Interviewer: The target is L-threonylcarbamoyladenylate synthase from Gammaproteobacteria: MKVTQSLITASGIIKNGGVIAYPTEGIWGIGGLNTSEIQQKIYLAKKRDDSKKFILLFKSSDQLFEHFPEAEKYKETINSFKNSFTTILLPLEKGKTAIRIPNYKRLVEFLDLIDKPLISTSANISGNEVCKTIEEIENIFKDKIEGILDMPLGGEKNPSRIYDLELDEYIR
The starting design is a 71-residue minibinder: MRRDEGMAPERRERLYRRMRRIFPEFGEGELRSAFRFLMLLYVFGEDDLDPEDMTEEEWREFERNFRASKQ

A model of the two together, with the target as the first chain:
Amino acid sequence: MKVTQSLITASGIIKNGGVIAYPTEGIWGIGGLNTSEIQQKIYLAKKRDDSKKFILLFKSSDQLFEHFPEAEKYKETINSFKNSFTTILLPLEKGKTAIRIPNYKRLVEFLDLIDKPLISTSANISGNEVCKTIEEIENIFKDKIEGILDMPLGGEKNPSRIYDLELDEYIR
Amino acid sequence: MRRDEGMAPERRERLYRRMRRIFPEFGEGELRSAFRFLMLLYVFGEDDLDPEDMTEEEWREFERNFRASKQ
Repeated sequence: MKVTQSLITASGIIKNGGVIAYPTEGIWGIGGLNTSEIQQKIYLAKKRDDSKKFILLFKSSDQLFEHFPEAEKYKETINSFKNSFTTILLPLEKGKTAIRIPNYKRLVEFLDLIDKPLISTSANISGNEVCKTIEEIENIFKDKIEGILDMPLGGEKNPSRIYDLELDEYIR
Repeated sequence: MRRDEGMAPERRERLYRRMRRIFPEFGEGELRSAFRFLMLLYVFGEDDLDPEDMTEEEWREFERNFRASKQ
């Protein structure tokens, strides 16, 4: 398992099909490219129920609309959540889809180097407390993921809020 | 391919019965609304919570969030 402070090194691991633990605004996350193969790897590493979905992180609303053109009809609403540390559940035709555009500069730089959507889920075995340190992540995910991006959390204390656009309600 | 609603039916039924015991003051409509919120949190929650393993404190936090969403 490679622990690195280099965004370039970490993004390279992601681009080569690796899974990385990385800090988000409020909690440590685990992710990779949004492919069936990478999703399965994460489900196995976390002992996560494969009926649960992942959040997708985007560097910008433009990247989101390029990836999910259907989301553009919600552009005004999505833009109103800019800088609010909120995950949005979009009622897309293929299914309700969780997205976030982070407002953590270092994380956005990481996403820009990857230049594709990044899977985000908590850095934990499913149902357990989220890891708070690199040492905890190393102990739990040894031999299950390829690396850890060593940088600070983005200044939030909690996971993001979650807004369901279809219901027009926060579910947390 | 994943189902949109996620949790297996037997798990949903067991959890619904547990929620009824935890919130005996909820009317049936309110209980169904709370269960829908819980299922959304199960499927989409960033912290990867398992409702079958939720502590009493976690259920209290869930209740606070659910009641706040109704305001």
How does it sit?

Designer: Its second helix lies against the target's Ile171, Leu89 and Lys53. In the following loop, the binder's Glu46, Asp47 and Asp48 form salt bridges with the target's Arg100, Arg172 and a cluster of Lys46, Arg48 and Lys52, respectively. These structures and all outcomes are model predictions, so experiments might show something different.

Interviewer: What happens with F37Y and Y42R?

Designer: The binder's Phe37 rests against the target's Glu169 and Ile171, while Tyr42 hydrogen-bonds to target Asp49 and leans on Lys52. Predicted affinity is essentially unchanged. Tyr37 hydrogen-bonds to Glu169 and Arg42 forms a salt bridge with Asp49, but a backbone bond to target Ser51 disappears, so the effects may cancel. The starting design remains the template for further substitutions.

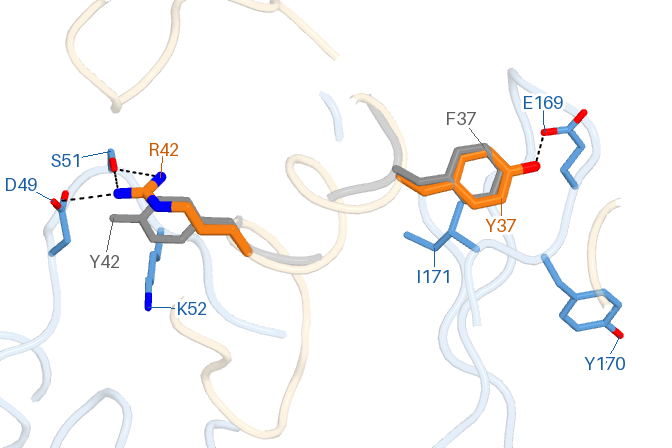
F37Y and Y42R near target Asp49, Lys52, Glu169 and Ile171, with old side chains gray, new ones orange and target residues blue. The close-ups each come from a single predicted structure, whose polar contacts are dashed; a bond that most other predictions lack is treated as absent in the text.

Interviewer: And Y42Q with L49Q?

Designer: The binder's Leu49, like Tyr42, contacts target Lys52, in its case through a backbone hydrogen bond. This variant is expected to be a much weaker binder. It has no reliable placement on the target, so contacts cannot explain the result.

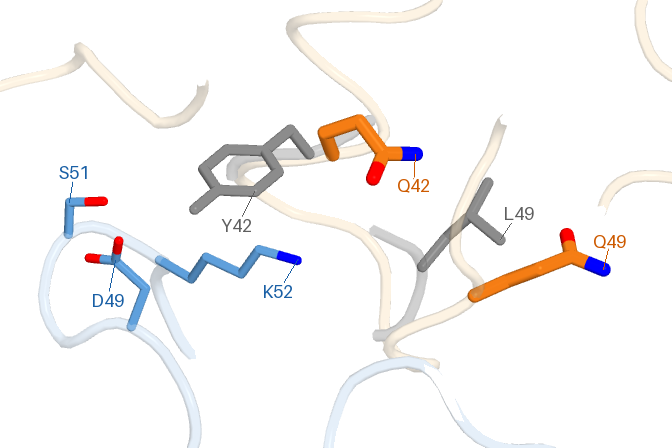
Y42Q and L49Q beside target Asp49, Ser51 and Lys52.

Interviewer: What about F44L with E46R?

Designer: The binder's Phe44 nestles among the target's Lys53, Leu89, Lys96 and Ala98, while Glu46 pairs with target Arg100 and hydrogen-bonds to Ser122 and Ser160. The predicted loss is large, and the binding position becomes uncertain. Putting a positive charge near Arg100 is a plausible cause, though the smaller Leu44 could contribute.

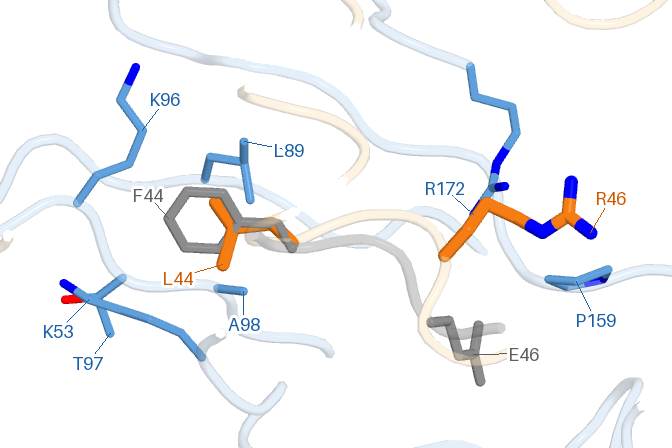
F44L and E46R overlaid on the template's pose, near target Lys53, Leu89, Pro159 and Arg172.

Interviewer: How do G6P and E13R fare?

Designer: The binder's Gly6 makes a backbone hydrogen bond to target Ser51, and Glu13 has no lasting target contact. Predicted affinity is higher, and this variant becomes the template. Pro6 only grazes Ser51 and Arg13 stays clear, so the contacts offer no explanation. Proline may stiffen the loop, but neither substitution can be credited alone.

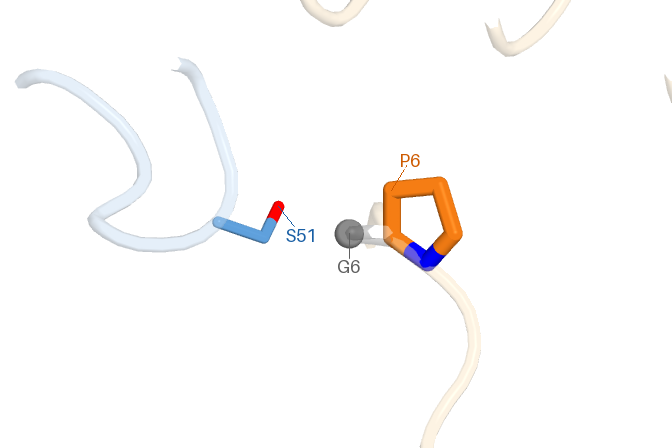
G6P beside target Ser51.

Interviewer: What does G45D do?

Designer: The binder's Gly45 just brushes target Ile162. Replacing it brings a predicted gain, which carries forward into the template. Asp45 forms a salt bridge with target Lys52, and the backbone of binder Tyr42 now bonds to that lysine too. An extra acid probably suits this positively charged patch.

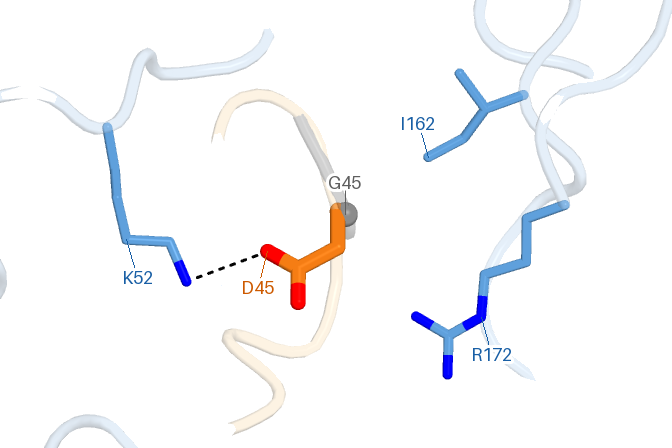
G45D among target Lys52, Ile162 and Arg172.

Interviewer: And D45E?

Designer: That lengthens the acid paired with target Lys52 by one carbon. Predicted affinity is lower, so Asp45 stays. Glu45 pairs with target Arg172 instead, and binder Tyr42 loses its backbone bond to Lys52. Reach seems to matter as well as charge.

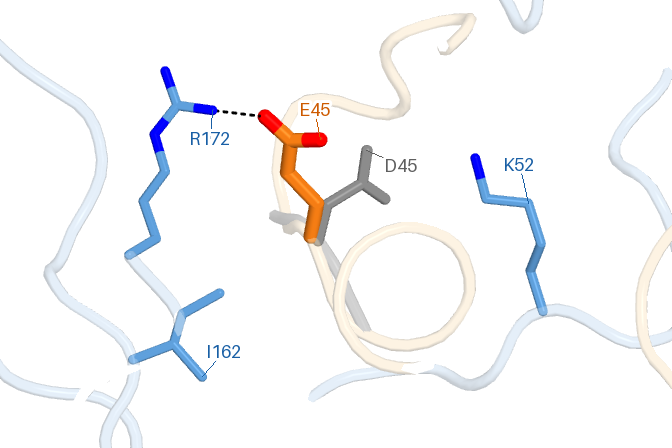
D45E among target Lys52, Ile162 and Arg172.

Interviewer: What comes of L40F with D53S?

Designer: The binder's Leu40 sits against target Leu89 and Ile171, and Asp53 skims target Gly127. A large loss is predicted. Phe40 also reaches target Ile162, but the binder's Phe37 and Leu41 lose hydrophobic contacts, and Ser53 holds nothing. The ring may crowd its neighbors, although the lost charge could also matter.

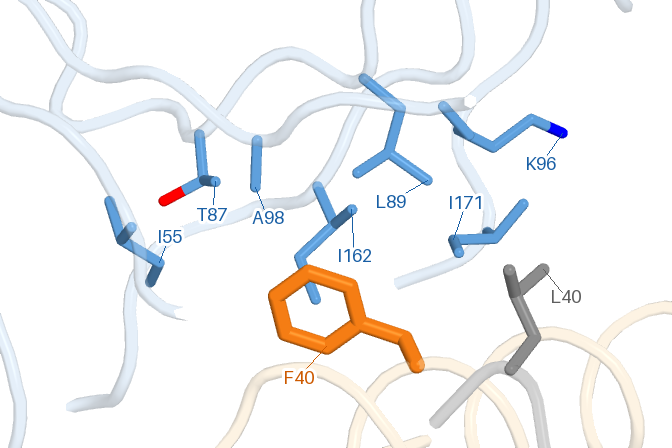
L40F near target Leu89, Ile162 and Ile171.

Interviewer: And V43Y with D47Y?

Designer: The binder's Val43 pairs backbone to backbone with target Lys53. Asp47 bridges to target Arg172, and its backbone bonds to Ser122 and Asn124. Predicted affinity is far lower. Both tyrosines keep those backbone bonds and find new surfaces to lie against, but the salt bridge is gone. Added bulk apparently cannot replace it, though either substitution may contribute.

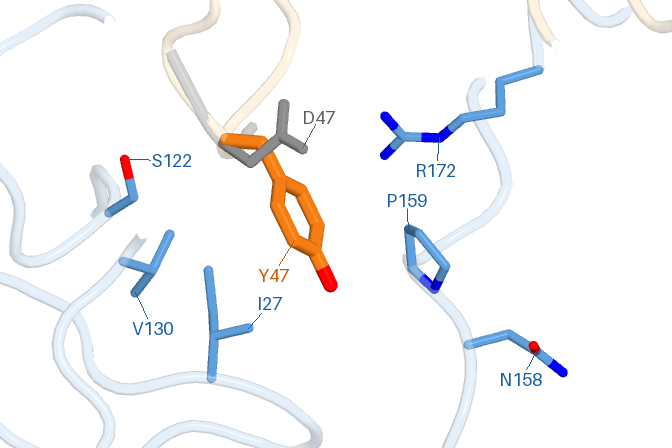
D47Y near target Ile27, Ser122, Pro159 and Arg172.

Interviewer: What about L40I with V43L?

Designer: The binder's Leu40 touches target Leu89 and Ile171, and the side chain of Val43 rests on target Lys53. The variant is expected to be a weaker binder. Ile40 loses Leu89, and Leu43 keeps only the backbone bond to Lys53. Shape probably counts here, since both positions remain hydrophobic.

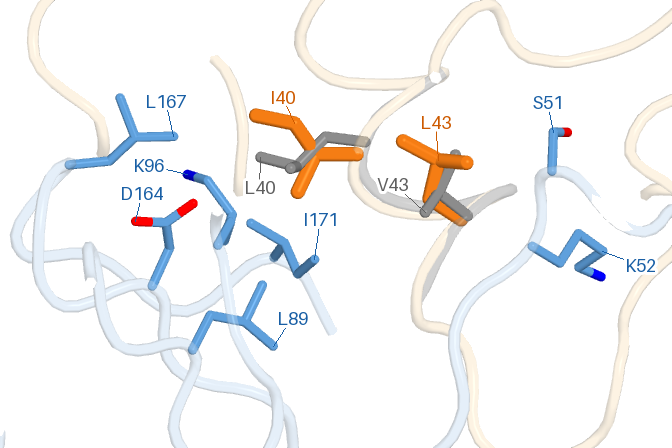
L40I and V43L near target Lys52, Leu89 and Ile171.

Interviewer: How does F44M do on its own?

Designer: It replaces the ring held among target Lys53, Leu89, Lys96 and Ala98, and predicted affinity is much lower. Met44 misses Ala98, binder Asp45 loses its salt bridge, and binder Glu46 loses contacts with target Pro159 and Ser160. The rigid ring likely both fills this site and positions the acidic loop.

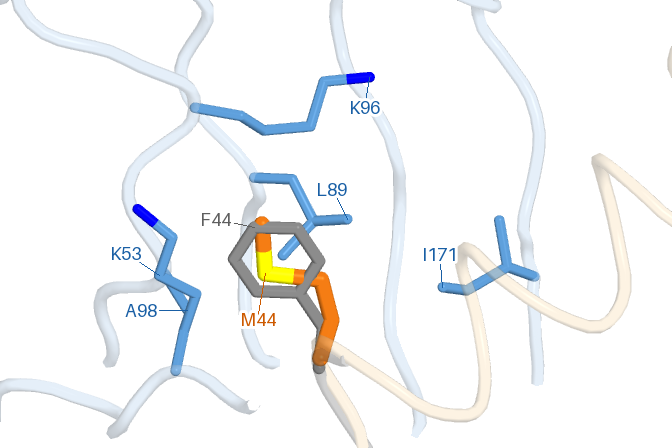
F44M among target Lys53, Leu89, Lys96 and Ala98.

Interviewer: And E61Q with A68E?

Designer: Both are in the binder's third helix, where Glu61 makes no regular target contact and Ala68 lies against target Glu169. The result is a large predicted loss. Neither new residue holds the target, and the Asp45 salt bridge disappears. Repulsion between Glu68 and Glu169 is plausible, but this pair doesn't isolate it.

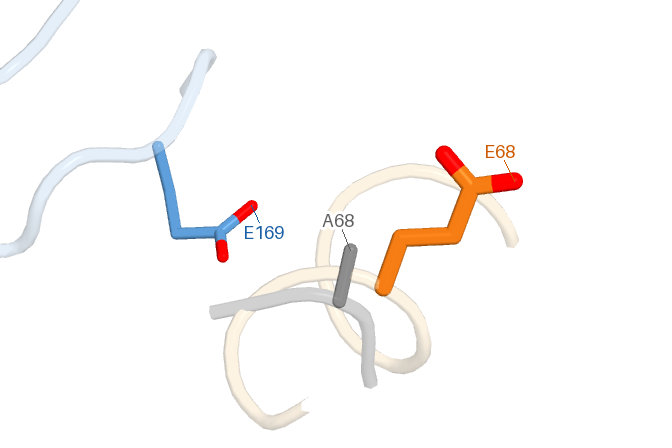
A68E beside target Glu169.

Interviewer: What happens with E46M and D53G?

Designer: The binder's Glu46 bonds to target Arg100 and Ser160 while lying against Ile27, Ile55 and Pro159, and Asp53 is only lightly touching target Gly127. This is expected to be a far weaker binder. Met46 still meets both isoleucines but loses Arg100 and Ser160, and Gly53 makes no lasting contact. The site probably needs a carboxylate, though the glycine may share responsibility.

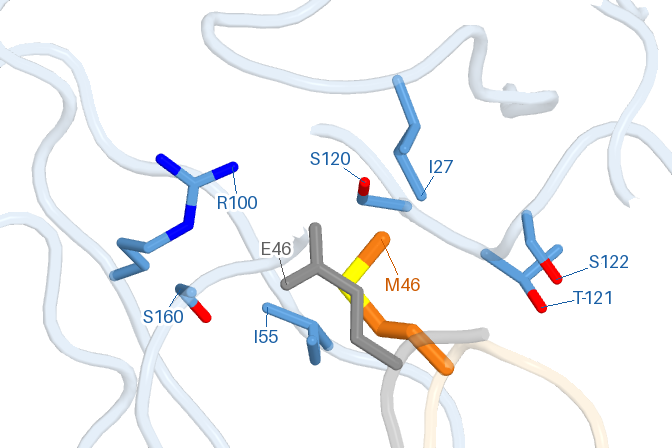
E46M near target Ile27, Ile55, Arg100 and Ser160.

Interviewer: And P6R with F66W?

Designer: The binder's Pro6 grazes target Ser51, and Phe66 doesn't engage the target. Predicted affinity is much lower. Arg6 and Trp66 add no direct contacts, while others shift in both directions. An effect on the binder's own fold is possible, but the cause is unclear.

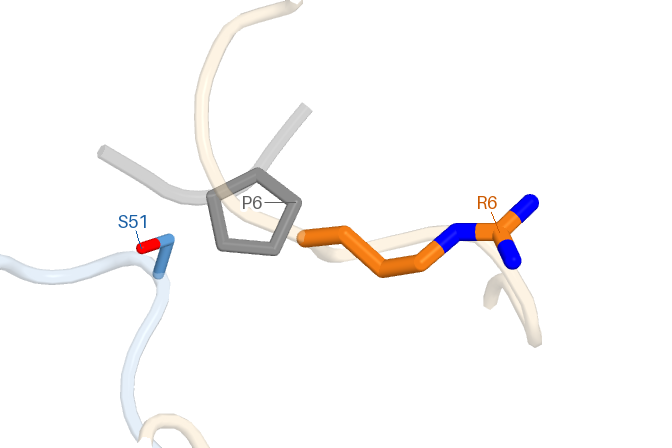
P6R beside target Ser51.

Interviewer: What does F37Y do alone?

Designer: In this template, the binder's Phe37 lies against target Leu167 and Ile171. The predicted loss is large. Tyr37 hydrogen-bonds to Ile171's backbone but leaves Leu167, and the binder's Asp45 and Ala68 lose their partners. Alongside Y42R in the starting design it made little net difference, so the hydroxyl's cost may depend on its surroundings.

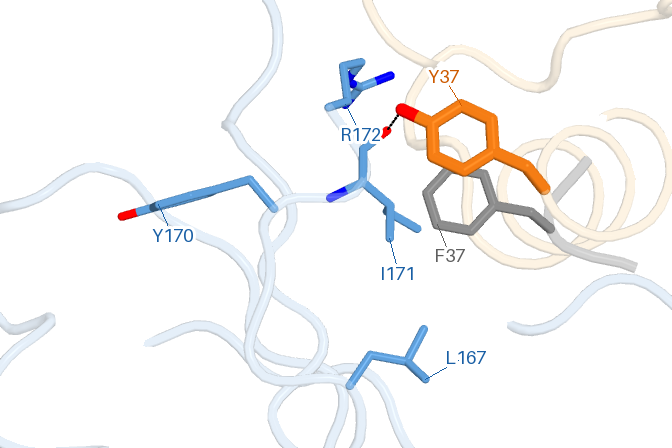
F37Y near target Leu167, Tyr170 and Ile171.

Interviewer: What about L49E with D50G?

Designer: The binder's Leu49 now only brushes target Lys52 and Arg172, and its Asp50 skims target Gly127. This variant is expected to be a stronger binder and becomes the template. Glu49 lies against target Glu129 and hydrogen-bonds to Val130's backbone. Binder Asp48 gains a backbone bond to target Asn124, while Glu46 loses one to Ser122. Gly50 has no steady partner but may help the loop turn, so the credit belongs to the pair.

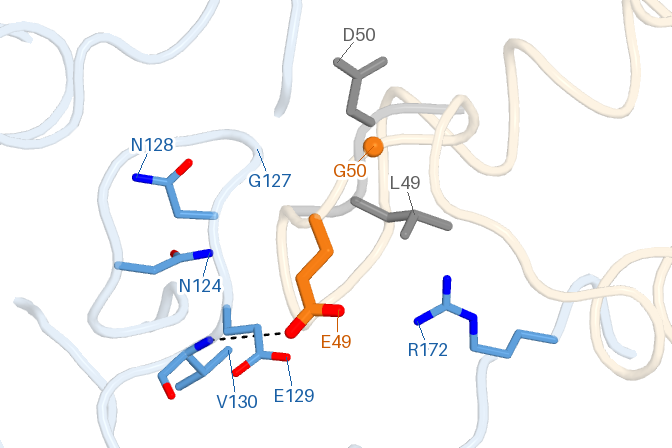
L49E and D50G near target Asn124, Gly127, Glu129 and Val130.

Interviewer: And N65D?

Designer: The binder's Asn65 rests against target Tyr170. Predicted affinity is far lower, so the template keeps its asparagine. The variant cannot be placed with any certainty, and repulsion from nearby target Glu169 is only a guess at the reason.

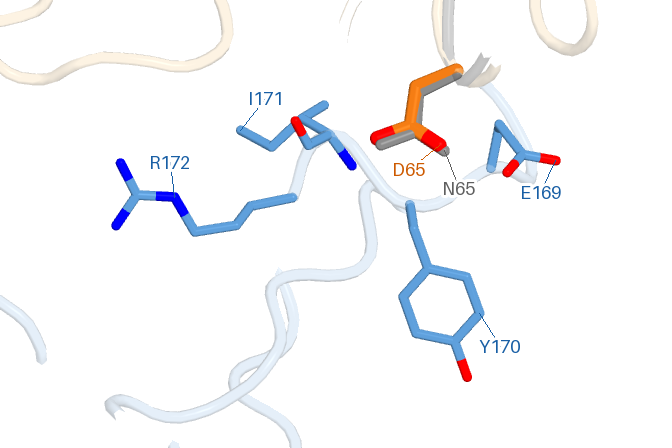
N65D overlaid on the template's pose, near target Glu169, Tyr170 and Ile171.

Interviewer: Which design is best overall?

Designer: The one carrying G6P, E13R, G45D, L49E and D50G, with a confidently modelled interface and much higher predicted affinity than the start: MRRDEPMAPERRRRLYRRMRRIFPEFGEGELRSAFRFLMLLYVFDEDDEGPEDMTEEEWREFERNFRASKQ

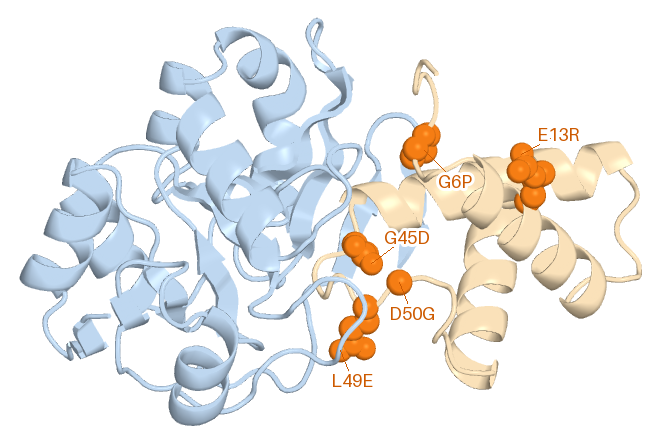
The final complex, with the target pale blue, the binder pale orange and the side chains that differ from the start as orange spheres.

Interviewer: So what does this target want from a binder?

Designer: The predictions favor an acidic loop beside a closely fitted hydrophobic helix. In the loop, they favor Asp45 for the target's Lys52, Glu46 for its Arg100 and Ser160, and Asp47 for its Arg172. Binder Asp48, never varied, serves the target's Lys46, Arg48 and Lys52, and Glu49 with Gly50 extends the contact to target Val130.

On the helix, they favor the ring of Phe44 against target Leu89 and Ala98, with Phe37, Leu40 and Leu41 around target Ile171, and Tyr42 and Val43 along target Lys52 and Lys53.

They argue against lengthening Asp45, replacing Phe44 with a flexible chain or adding a hydroxyl to Phe37 alone. Less certainly, they disfavor removing the charges at binder positions 46 and 47, reshaping Leu40 or Val43, and placing acids at binder positions 65 and 68, near the target's Glu169.